Student: Which surface of the target does this antibody cover?

Tutor: The target is a bacterial four helix bundle protein, and the antibody Fv lies across helical stretches from near the beginning and the end of its sequence. Together they present a face where hydrophobic side chains sit among acidic and basic ones. All structures and binding outcomes here are computed predictions, untested by experiment.

Student: The target sequence is: MFKFENLKVYQKALVFADIVYRITNSWPKQEIYGLTNQFRRAAISIALNIAEGSSRTNKDFSHFLSLARGSCFECVAILMIAKNQKLITNNQYLDIYGKCLEMSKMLSSLRTKINGN

The starting antibody is: VH: DVQLQESGPSLVKPSQTLSLTCSVTGDSVSRNFWSWIRKFPGNRLEYMGFVFTEEDKYYNPSLKSRISITRDTSKNQYYLDLNSVTTEDTATYYCANRGLTYWGQGTLVTVSA VL: DIVLTQSPATLSVTPGNSVSLSCRASQSVSFALHWYQQKSHESPRLLIKYARTRESGIPSRFSGSGSGTDFTLSINSVETEDFGMYFCQQDFDRPYTFGGGTKLEIK

A model of the two together, with the target as the first chain:
């Protein structure tokens, strides 16, 4: 078992990616190369950046955690566009937004911990 | 360090509004999502909803027309209002963060004539 | 709504023996399945997050496994302080739901 697999933020990022795939599965086919693609890529990037960074020095890990946090921000922006296009309900919006905010806070906290260690 | 404390009446009459307060210490109410959970007699737990901002709230559909969760950042408190209660709303009510890692002690509210 | 079915409803065990508690979801919840302990007159206590990750301060005799729909909480060498209610909870999709609980009691 790789060390990053035990990080709660990584586990949450995997769950988040599953949620995004499920939600976007119902989106119109014309979005496959547009908003669906962008949302899925941003969601997956959260987990991938955590995993890649965990194999590196603390300085590099901190950088990859910043990239993962940026992907959370991208997910929120896409989520706002999806809401305005009526691709998701307000209740879906709030739930996913909350998950992104939680991951963003967890990533910031982890960055602080590895920079102080 | 985060501590949550429920307060409010222990007895409410049917058709009235159940109102509870959660006092938060060790964290700011404005910085997190805050939730209410209840436990019925017979050990069934129900996630009632959460609040983040005045506009950003989630209510369990089973309660949507009766429930309101609000906050007051100046008092560092958030609130539960449950309208038109019946004896079926008798439960122990808990405040908690959205992630359910910090819980209050719980307060038993009995709905009885 | 995602229904979480816990079994057995009651589990009687002699301290020192090991037990497994089951939680089955009506549809996949990925790893978003969490385990809580609740003793009499106490609030719930988080034991396991994301199916298998022990919370800080939780004894190593507690472990979790599973993904998707089938989940297990295992307690190796049950101690007298372990008796009480155990709940699984999912936050994969709204409404967030709890299982009906398993009561762990002394045999």
């Amino acid at each position: 078992m790789f060390k990053f697999e035990n990080l709660k933020v990584y586990q949450k990022a995997l769950v988040f990616a599953d949620i995004v795939y499920r939600i976007t599965n119902s989106w119109p086919k014309q979005e496959i190369y547009g908003l669906t693609n962008q949302f899925r890529r941003a969601a997956i990037s959260i987990a991938l950046n955590i995993a890649e960074g965990s194999s590196r020095t603390n300085k590099d890990f901190s950088h990859f955690l910043s990239l993962a946090r940026g992907s959370c921000f991208e997910c929120v922006a896409i989520l706002m566009i999806a809401k305005n296009q009526k691709l998701i309900t307000n209740n879906q919006y709030l739930d996913i937004y909350g998950k992104c905010l939680e991951m963003s806070k967890m990533l910031s906290s982890l960055r602080t911990k590895i920079n102080g260690n | 360090d985060v501590q949550l404390q429920e307060s409010g009446p222990s007895l409410v009459k049917p058709s009235q509004t159940l109102s509870l307060t959660c006092s938060v210490t060790g964290d700011s109410v404005s910085r997190n999502f805050w939730s209410w959970i209840r436990k019925f007699p017979g050990n069934r737990l129900e996630y009632m909803g959460f609040v983040f901002t005045e506009e950003d709230k989630y209510y369990n559909p089973s309660l949507k027309s009766r429930i309101s969760i609000t906050r007051d950042t100046s008092k560092n408190q958030y609130y539960l209002d449950l309208n038109s209660v019946t004896t079926e709303d008798t439960a122990t009510y808990y405040c908690a963060n959205r992630g359910l890692t910090y819980w209050g002690q719980g307060t038993l509210v009995t709905v009885s004539a | 709504d995602i229904v979480l079915t816990q079994s057995p409803a009651t589990l009687s065990v002699t301290p020192g023996n090991s037990v497994s508690l089951s939680c089955r979801a009506s549809q996949s919840v990925s790893f978003a399945l969490h385990w809580y302990q609740q003793k009499s007159h106490e609030s719930p206590r988080l034991l396991i997050k994301y199916a298998r990750t022990r919370e800080s301060g939780i004894p190593s005799r507690f472990s979790g496994s599973g993904s998707g729909t089938d989940f297990t909480l295992s307690i190796n060498s049950v101690e007298t302080e372990d008796f009480g209610m155990y709940f699984c909870q999912q936050d994969f999709d709204r409404p967030y739901t709890f299982g009906g609980g398993t009561k762990l009691e002394i045999k």

Numbering runs sequentially along each chain rather than by an antibody scheme. What does heavy-chain R98V in CDR-H3 do?

Tutor: It makes the modelled interaction much weaker than in the baseline, meaning the best design so far. The arginine forms salt bridges with target D95 and E102, and with valine the antibody has no reliable predicted placement. Those bridges seem to outweigh the arginine's closeness to the positive target residues K12 and K99. The arginine stays.

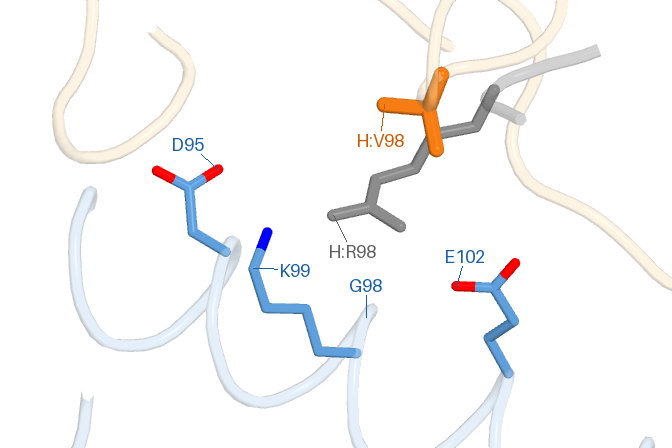
Heavy-chain R98V is shown with the old side chain in gray, the new one in orange, and target D95, G98, K99 and E102 in blue. The close-ups each come from a single predicted structure, whose polar contacts are dashed; the discussion ignores those that don't recur across predictions.

Student: How about light-chain S30D and A32V together, in CDR-L1?

Tutor: The modelled interaction gets far weaker, so neither is kept. In the baseline, light-chain S30 hydrogen-bonds to target D18, while light-chain A32 rests against target V15. The new design's pose is too uncertain to read. Aspartate may repel D18 and valine may crowd V15, but their effects cannot be separated.

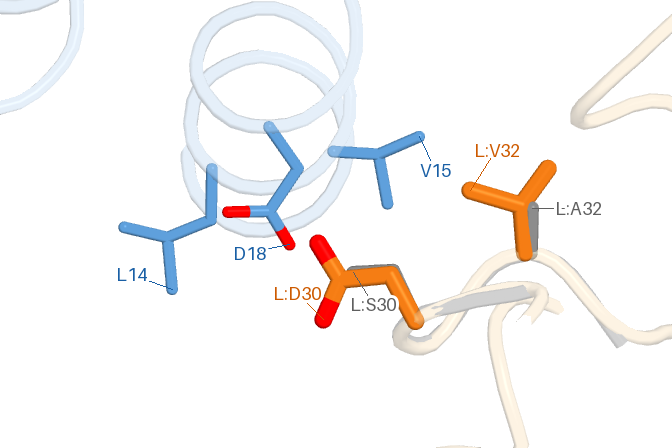
Light-chain S30D and A32V are overlaid on the baseline pose beside target L14, V15 and D18.

Student: What happens with heavy-chain N32Q in CDR-H1?

Tutor: That weakens the modelled interaction, and the baseline stands. The asparagine only grazes target K105, and glutamine makes no consistent contact with the target. The longer amide may fit the loop less well, though so faint a contact explains little.

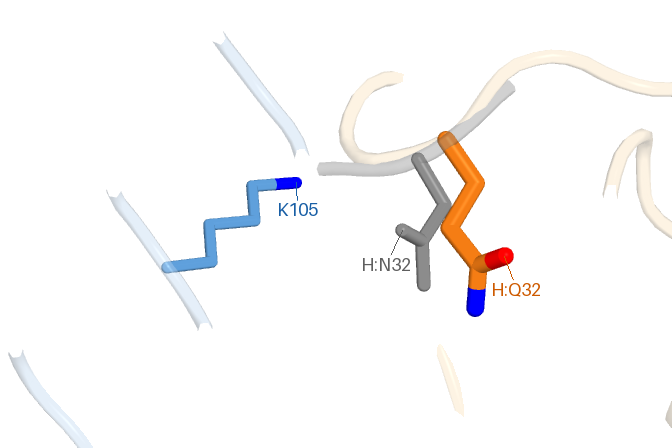
Heavy-chain N32Q is shown with target K105.

Student: And light-chain R52H in CDR-L2?

Tutor: The predicted interaction is much weaker, so the arginine remains. It lightly brushes target M1, E5 and Q11, yet with histidine no dependable pose emerges. Arginine's reach or positive charge may matter here, but those light contacts do not account for so large a loss.

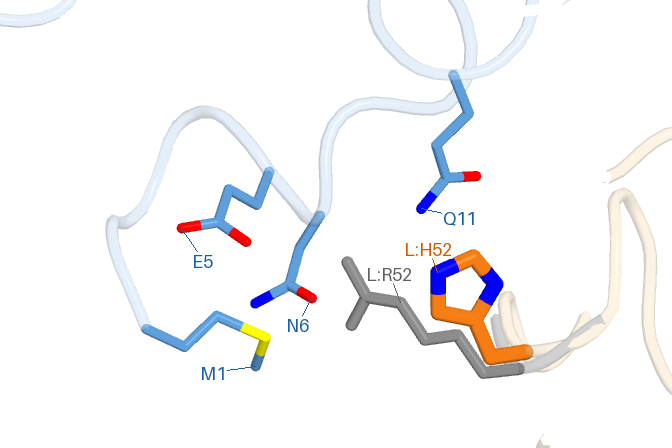
Light-chain R52H is overlaid on the baseline pose with target M1, E5, N6 and Q11.

Student: Back at heavy-chain position 32, what does N32K do?

Tutor: It gives a weaker modelled interaction and is dropped. Lysine loses the asparagine's faint touch on target K105 and finds no lasting partner. Its neighbours rearrange too. Heavy-chain R31 loses its backbone hydrogen bond to target K105, heavy-chain D56 leaves target L94, heavy-chain F33 trades target G98 for E102, and heavy-chain F52 picks up target K105. Since glutamine and lysine both do worse, the shorter asparagine may help shape this loop.

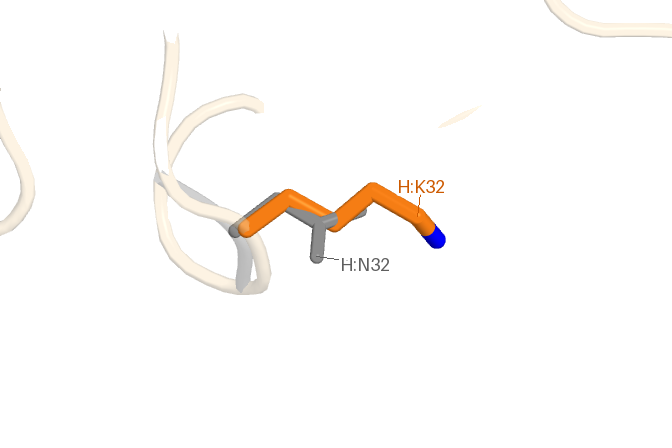
Heavy-chain N32K is shown with the earlier antibody laid onto the new pose.

Student: What about its neighbour, with heavy-chain F33H?

Tutor: The modelled interaction gets weaker, and phenylalanine is retained. Its ring lies against target G98 and L101, whereas histidine hardly reaches L101. Heavy-chain D56 also loses target L94, and light-chain R94 loses target N91. Glycine leaves an exposed patch on a helix, which the smaller ring apparently covers poorly.

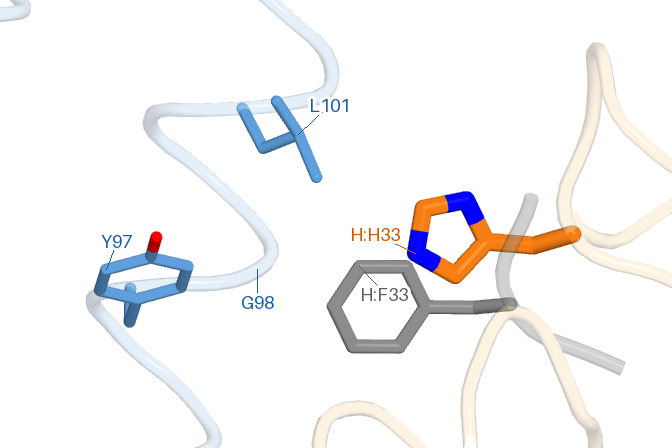
Heavy-chain F33H appears beside target Y97, G98 and L101.

Student: How does light-chain E55A in CDR-L2 fare?

Tutor: This design has a weaker modelled interaction than the baseline. Glutamate forms a salt bridge with target K8, while alanine is short, uncharged and scarcely in contact. Losing that charge pair is the likely cost, and the glutamate stays.

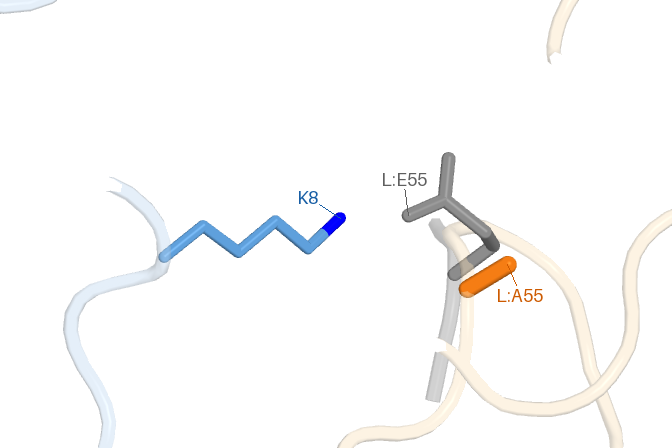
Light-chain E55A is shown with target K8.

Student: Suppose light-chain E55D is combined with light-chain Y96N in CDR-L3?

Tutor: Then the modelled interaction weakens sharply, and both are discarded. In the baseline, the glutamate pairs with target K8, and the tyrosine leans on target D95 and hydrogen-bonds to D95 and K99. The new design cannot be placed with confidence. Both replacements are shorter and may fall short of their partners, but either could be responsible.

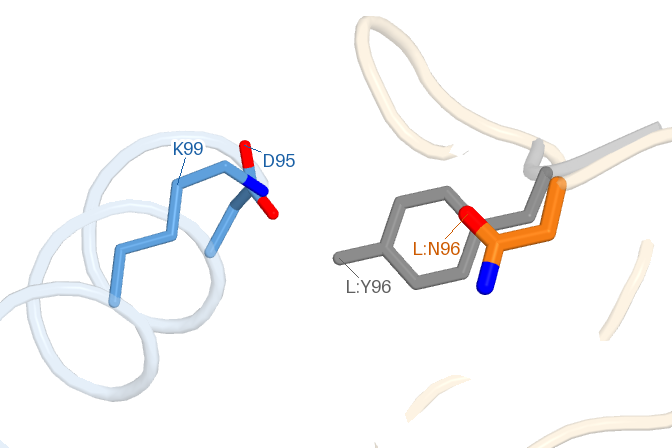
Light-chain Y96N is shown with target D95 and K99.

Student: What does light-chain R94G in CDR-L3 do?

Tutor: The modelled interaction gets much stronger, and this design becomes the baseline. Arginine lies against target N91 and D95, hydrogen-bonding to the backbone of N91 and forming a salt bridge with D95. Glycine only skims D95, and light-chain Y96 also loses its hydrogen bond to target K99. In exchange, heavy-chain F50 settles onto target L94 and heavy-chain Y58 onto target N91. Removing the bulky side chain plausibly lets CDR-H2 come closer. A residue can make attractive contacts while obstructing a better overall fit.

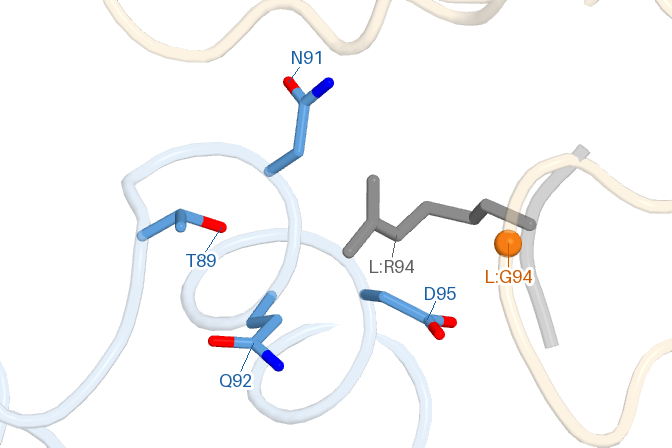
Light-chain R94G appears with target T89, N91, Q92 and D95.

Student: On that baseline, what about light-chain D93Q next door?

Tutor: It strengthens the modelled interaction and is carried forward. The aspartate pairs with target R22 in the starting design, but in this baseline its notable feature is an unfavourable closeness to target D95. Neutral glutamine lightly touches R22 and D95, and light-chain Q27 gains a hydrogen bond to R22. Relief of charge repulsion is a reasonable explanation.

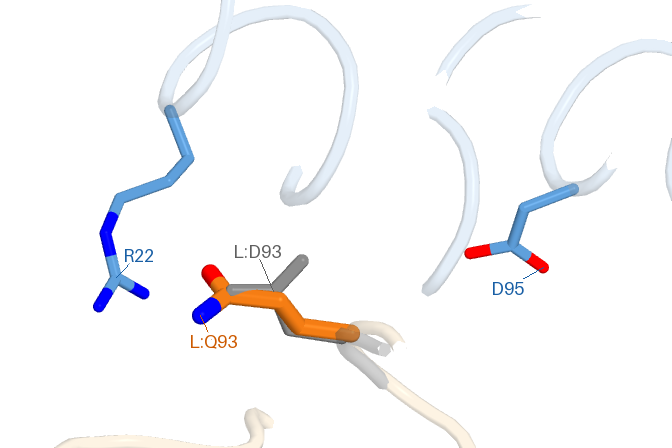
Light-chain D93Q is shown with target R22 and D95.

Student: And light-chain F31I in CDR-L1, together with light-chain G94T?

Tutor: The modelled interaction gets stronger, so both join the baseline. Phenylalanine only grazes target V15, while isoleucine nestles against Q11 and V15. Threonine sits against target D95, which glycine hardly meets. Light-chain R52 also gains packing with target M1 and a hydrogen bond to target N6. These compact, branched side chains seem to fit snugly, though neither can take the credit alone.

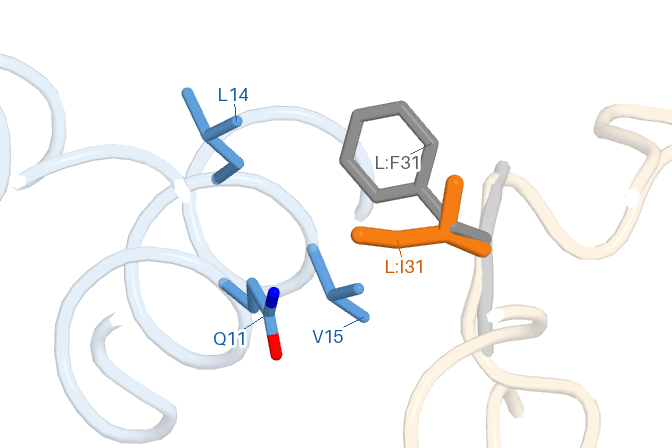
Light-chain F31I appears beside target Q11, L14 and V15.

Student: What comes of light-chain Y50Q in CDR-L2?

Tutor: A much weaker modelled interaction, so the tyrosine stays. Its ring spreads across target K8, Q11, K12 and V15, whereas glutamine reaches only Q11. Light-chain R52 also loses its hold on target M1, E5 and N6. The broad ring probably both covers the helix and steadies its own loop.

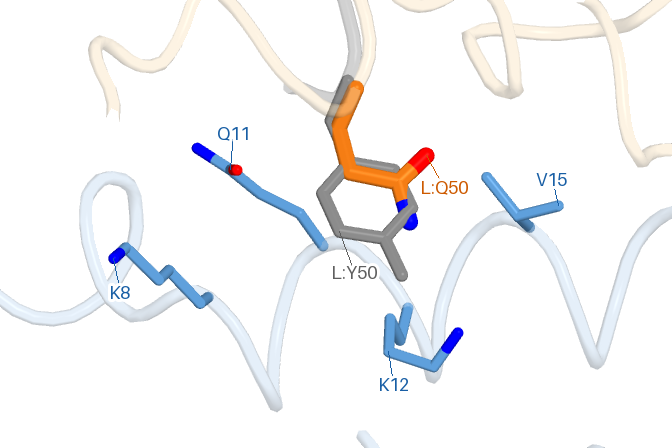
Light-chain Y50Q is shown with target K8, Q11, K12 and V15.

Student: How about heavy-chain K57T in CDR-H2?

Tutor: The modelled interaction is essentially unchanged, and the baseline is kept. Lysine and threonine each just brush target L94, which suggests that this side chain contributes little.

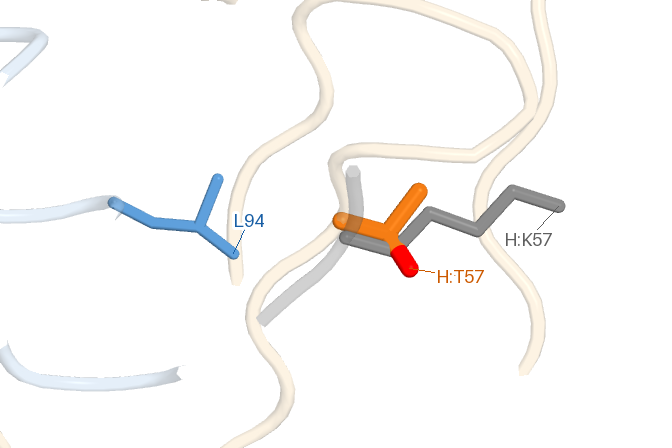
Heavy-chain K57T is shown with target L94.

Student: What does light-chain D91V in CDR-L3 do?

Tutor: It greatly weakens the modelled interaction and is not adopted. The aspartate hydrogen-bonds to target K99 through its backbone, and the valine design has no trustworthy pose. Valine has the same backbone groups, so that contact alone does not explain the result. The aspartate may support the loop's shape or complement the lysine's charge.

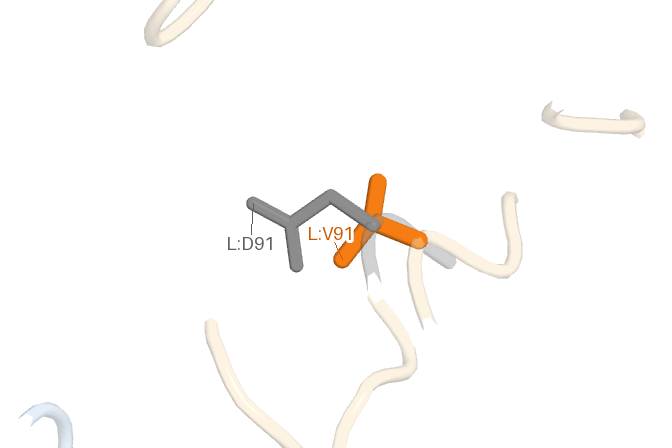
Light-chain D91V is overlaid on the baseline pose.

Student: And light-chain A32L on its own?

Tutor: The modelled interaction becomes far weaker, so alanine remains. Leucine still meets target V15, but light-chain S28 and S30 lose their hydrogen bonds to target R22 and D18, and heavy-chain R98 loses its salt bridge to target D95. The extra bulk probably pushes the surfaces out of register. That would also fit the earlier design with valine here, although it includes another substitution.

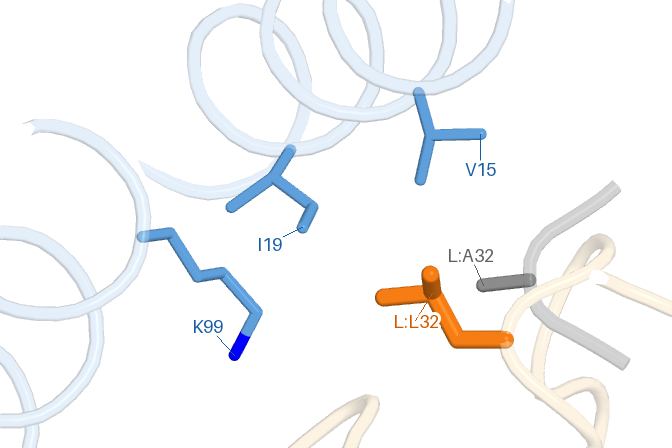
Light-chain A32L appears with target V15, I19 and K99.

Student: Returning to heavy-chain position 33, what about F33Q?

Tutor: The predicted interaction holds about level, and the baseline keeps phenylalanine, which now covers target Y97, G98 and L101. Glutamine gives up Y97 but stays against G98 and L101 and hydrogen-bonds to the backbone of G98. Heavy-chain R98 also gains contacts with target D95, G98 and E102 and is no longer close to target K12. Histidine, on an earlier baseline, loses most of this packing, so covering the patch may matter more than having a ring.

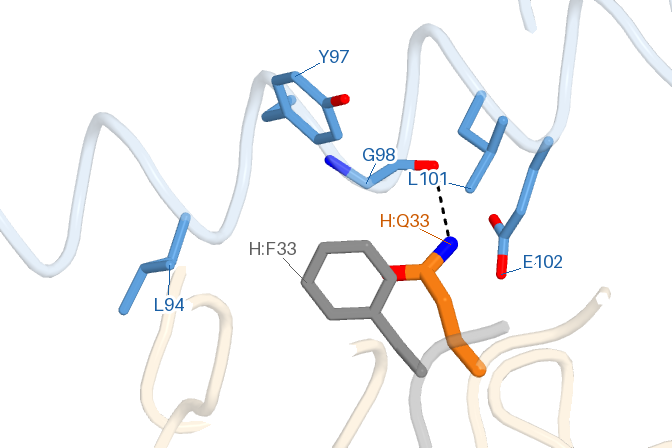
Heavy-chain F33Q is shown with target L94, Y97, G98, L101 and E102.

Student: How does light-chain S28Q in CDR-L1 compare?

Tutor: There is no appreciable change in the modelled interaction, and serine stays. Either residue hydrogen-bonds to target R22 through its own backbone, which is probably why the side chain makes little difference.

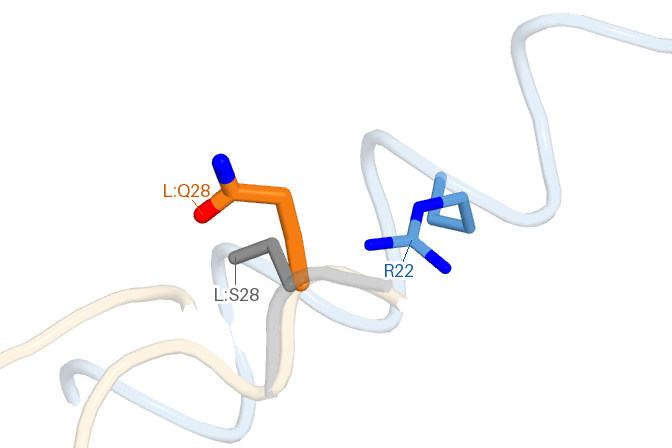
Light-chain S28Q is shown with target R22.

Student: What about heavy-chain F52M in CDR-H2 with light-chain F92D in CDR-L3?

Tutor: Together they leave the modelled interaction much weaker, and neither is kept. Heavy-chain F52 contacts target Y97 and L101, while methionine retains only Y97. Light-chain F92 lies across target V15, D18, I19 and R22. Aspartate replaces that packing with a salt bridge to R22 and a backbone hydrogen bond to target K99, but sits near the negative D18. Heavy-chain R98 shifts onto target G98 and away from K99, and light-chain S28 and S30 lose their hydrogen bonds. Lost hydrophobic coverage is a likely cause, though each substitution's share is unknown.

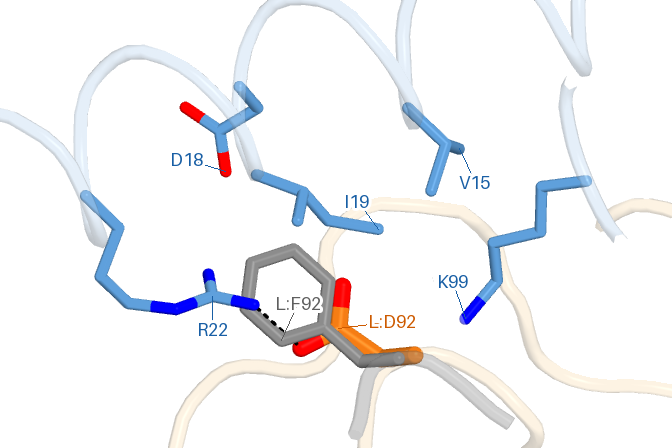
Light-chain F92D appears with target V15, D18, I19, R22 and K99.

Student: Which design comes out best overall?

Tutor: The one with light-chain F31I, D93Q and R94T, the threonine arriving by way of glycine. Its heavy chain is unchanged, its predicted interface is confident, and its modelled interaction is much stronger than at the start. Its sequence is: VH: DVQLQESGPSLVKPSQTLSLTCSVTGDSVSRNFWSWIRKFPGNRLEYMGFVFTEEDKYYNPSLKSRISITRDTSKNQYYLDLNSVTTEDTATYYCANRGLTYWGQGTLVTVSA VL: DIVLTQSPATLSVTPGNSVSLSCRASQSVSIALHWYQQKSHESPRLLIKYARTRESGIPSRFSGSGSGTDFTLSINSVETEDFGMYFCQQDFQTPYTFGGGTKLEIK

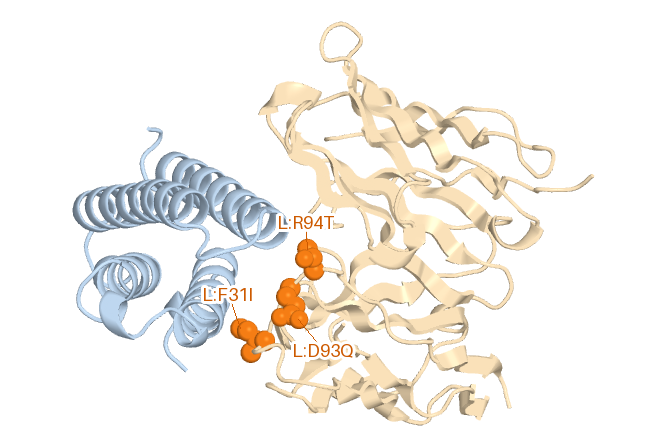
The final complex shows the target in pale blue and the antibody in pale orange, with side chains that differ from the start as orange spheres.

Student: So what does this target want from a binder?

Tutor: Around target V15, the predictions favor broad aromatic side chains at light-chain 50 and probably 92, with a small alanine at light-chain 32. They favor complementary charges, with heavy-chain R98 meeting target D95 and E102, and light-chain E55 meeting target K8. Heavy-chain 33 should cover target G98 and L101, as phenylalanine or glutamine does. Near target D95, they prefer a neutral residue at light-chain 93 and a small one at 94, where threonine does well alongside isoleucine at light-chain 31.

They also favor keeping heavy-chain N32 and light-chain R52 and D91, whose contacts understate their apparent importance, and more tentatively the hydrogen bonds of light-chain S30 and Y96. What they suggest avoiding is bulk at light-chain 32 or 94, extra negative charge beside target D18 or D95, and trading broad packing for an isolated salt bridge.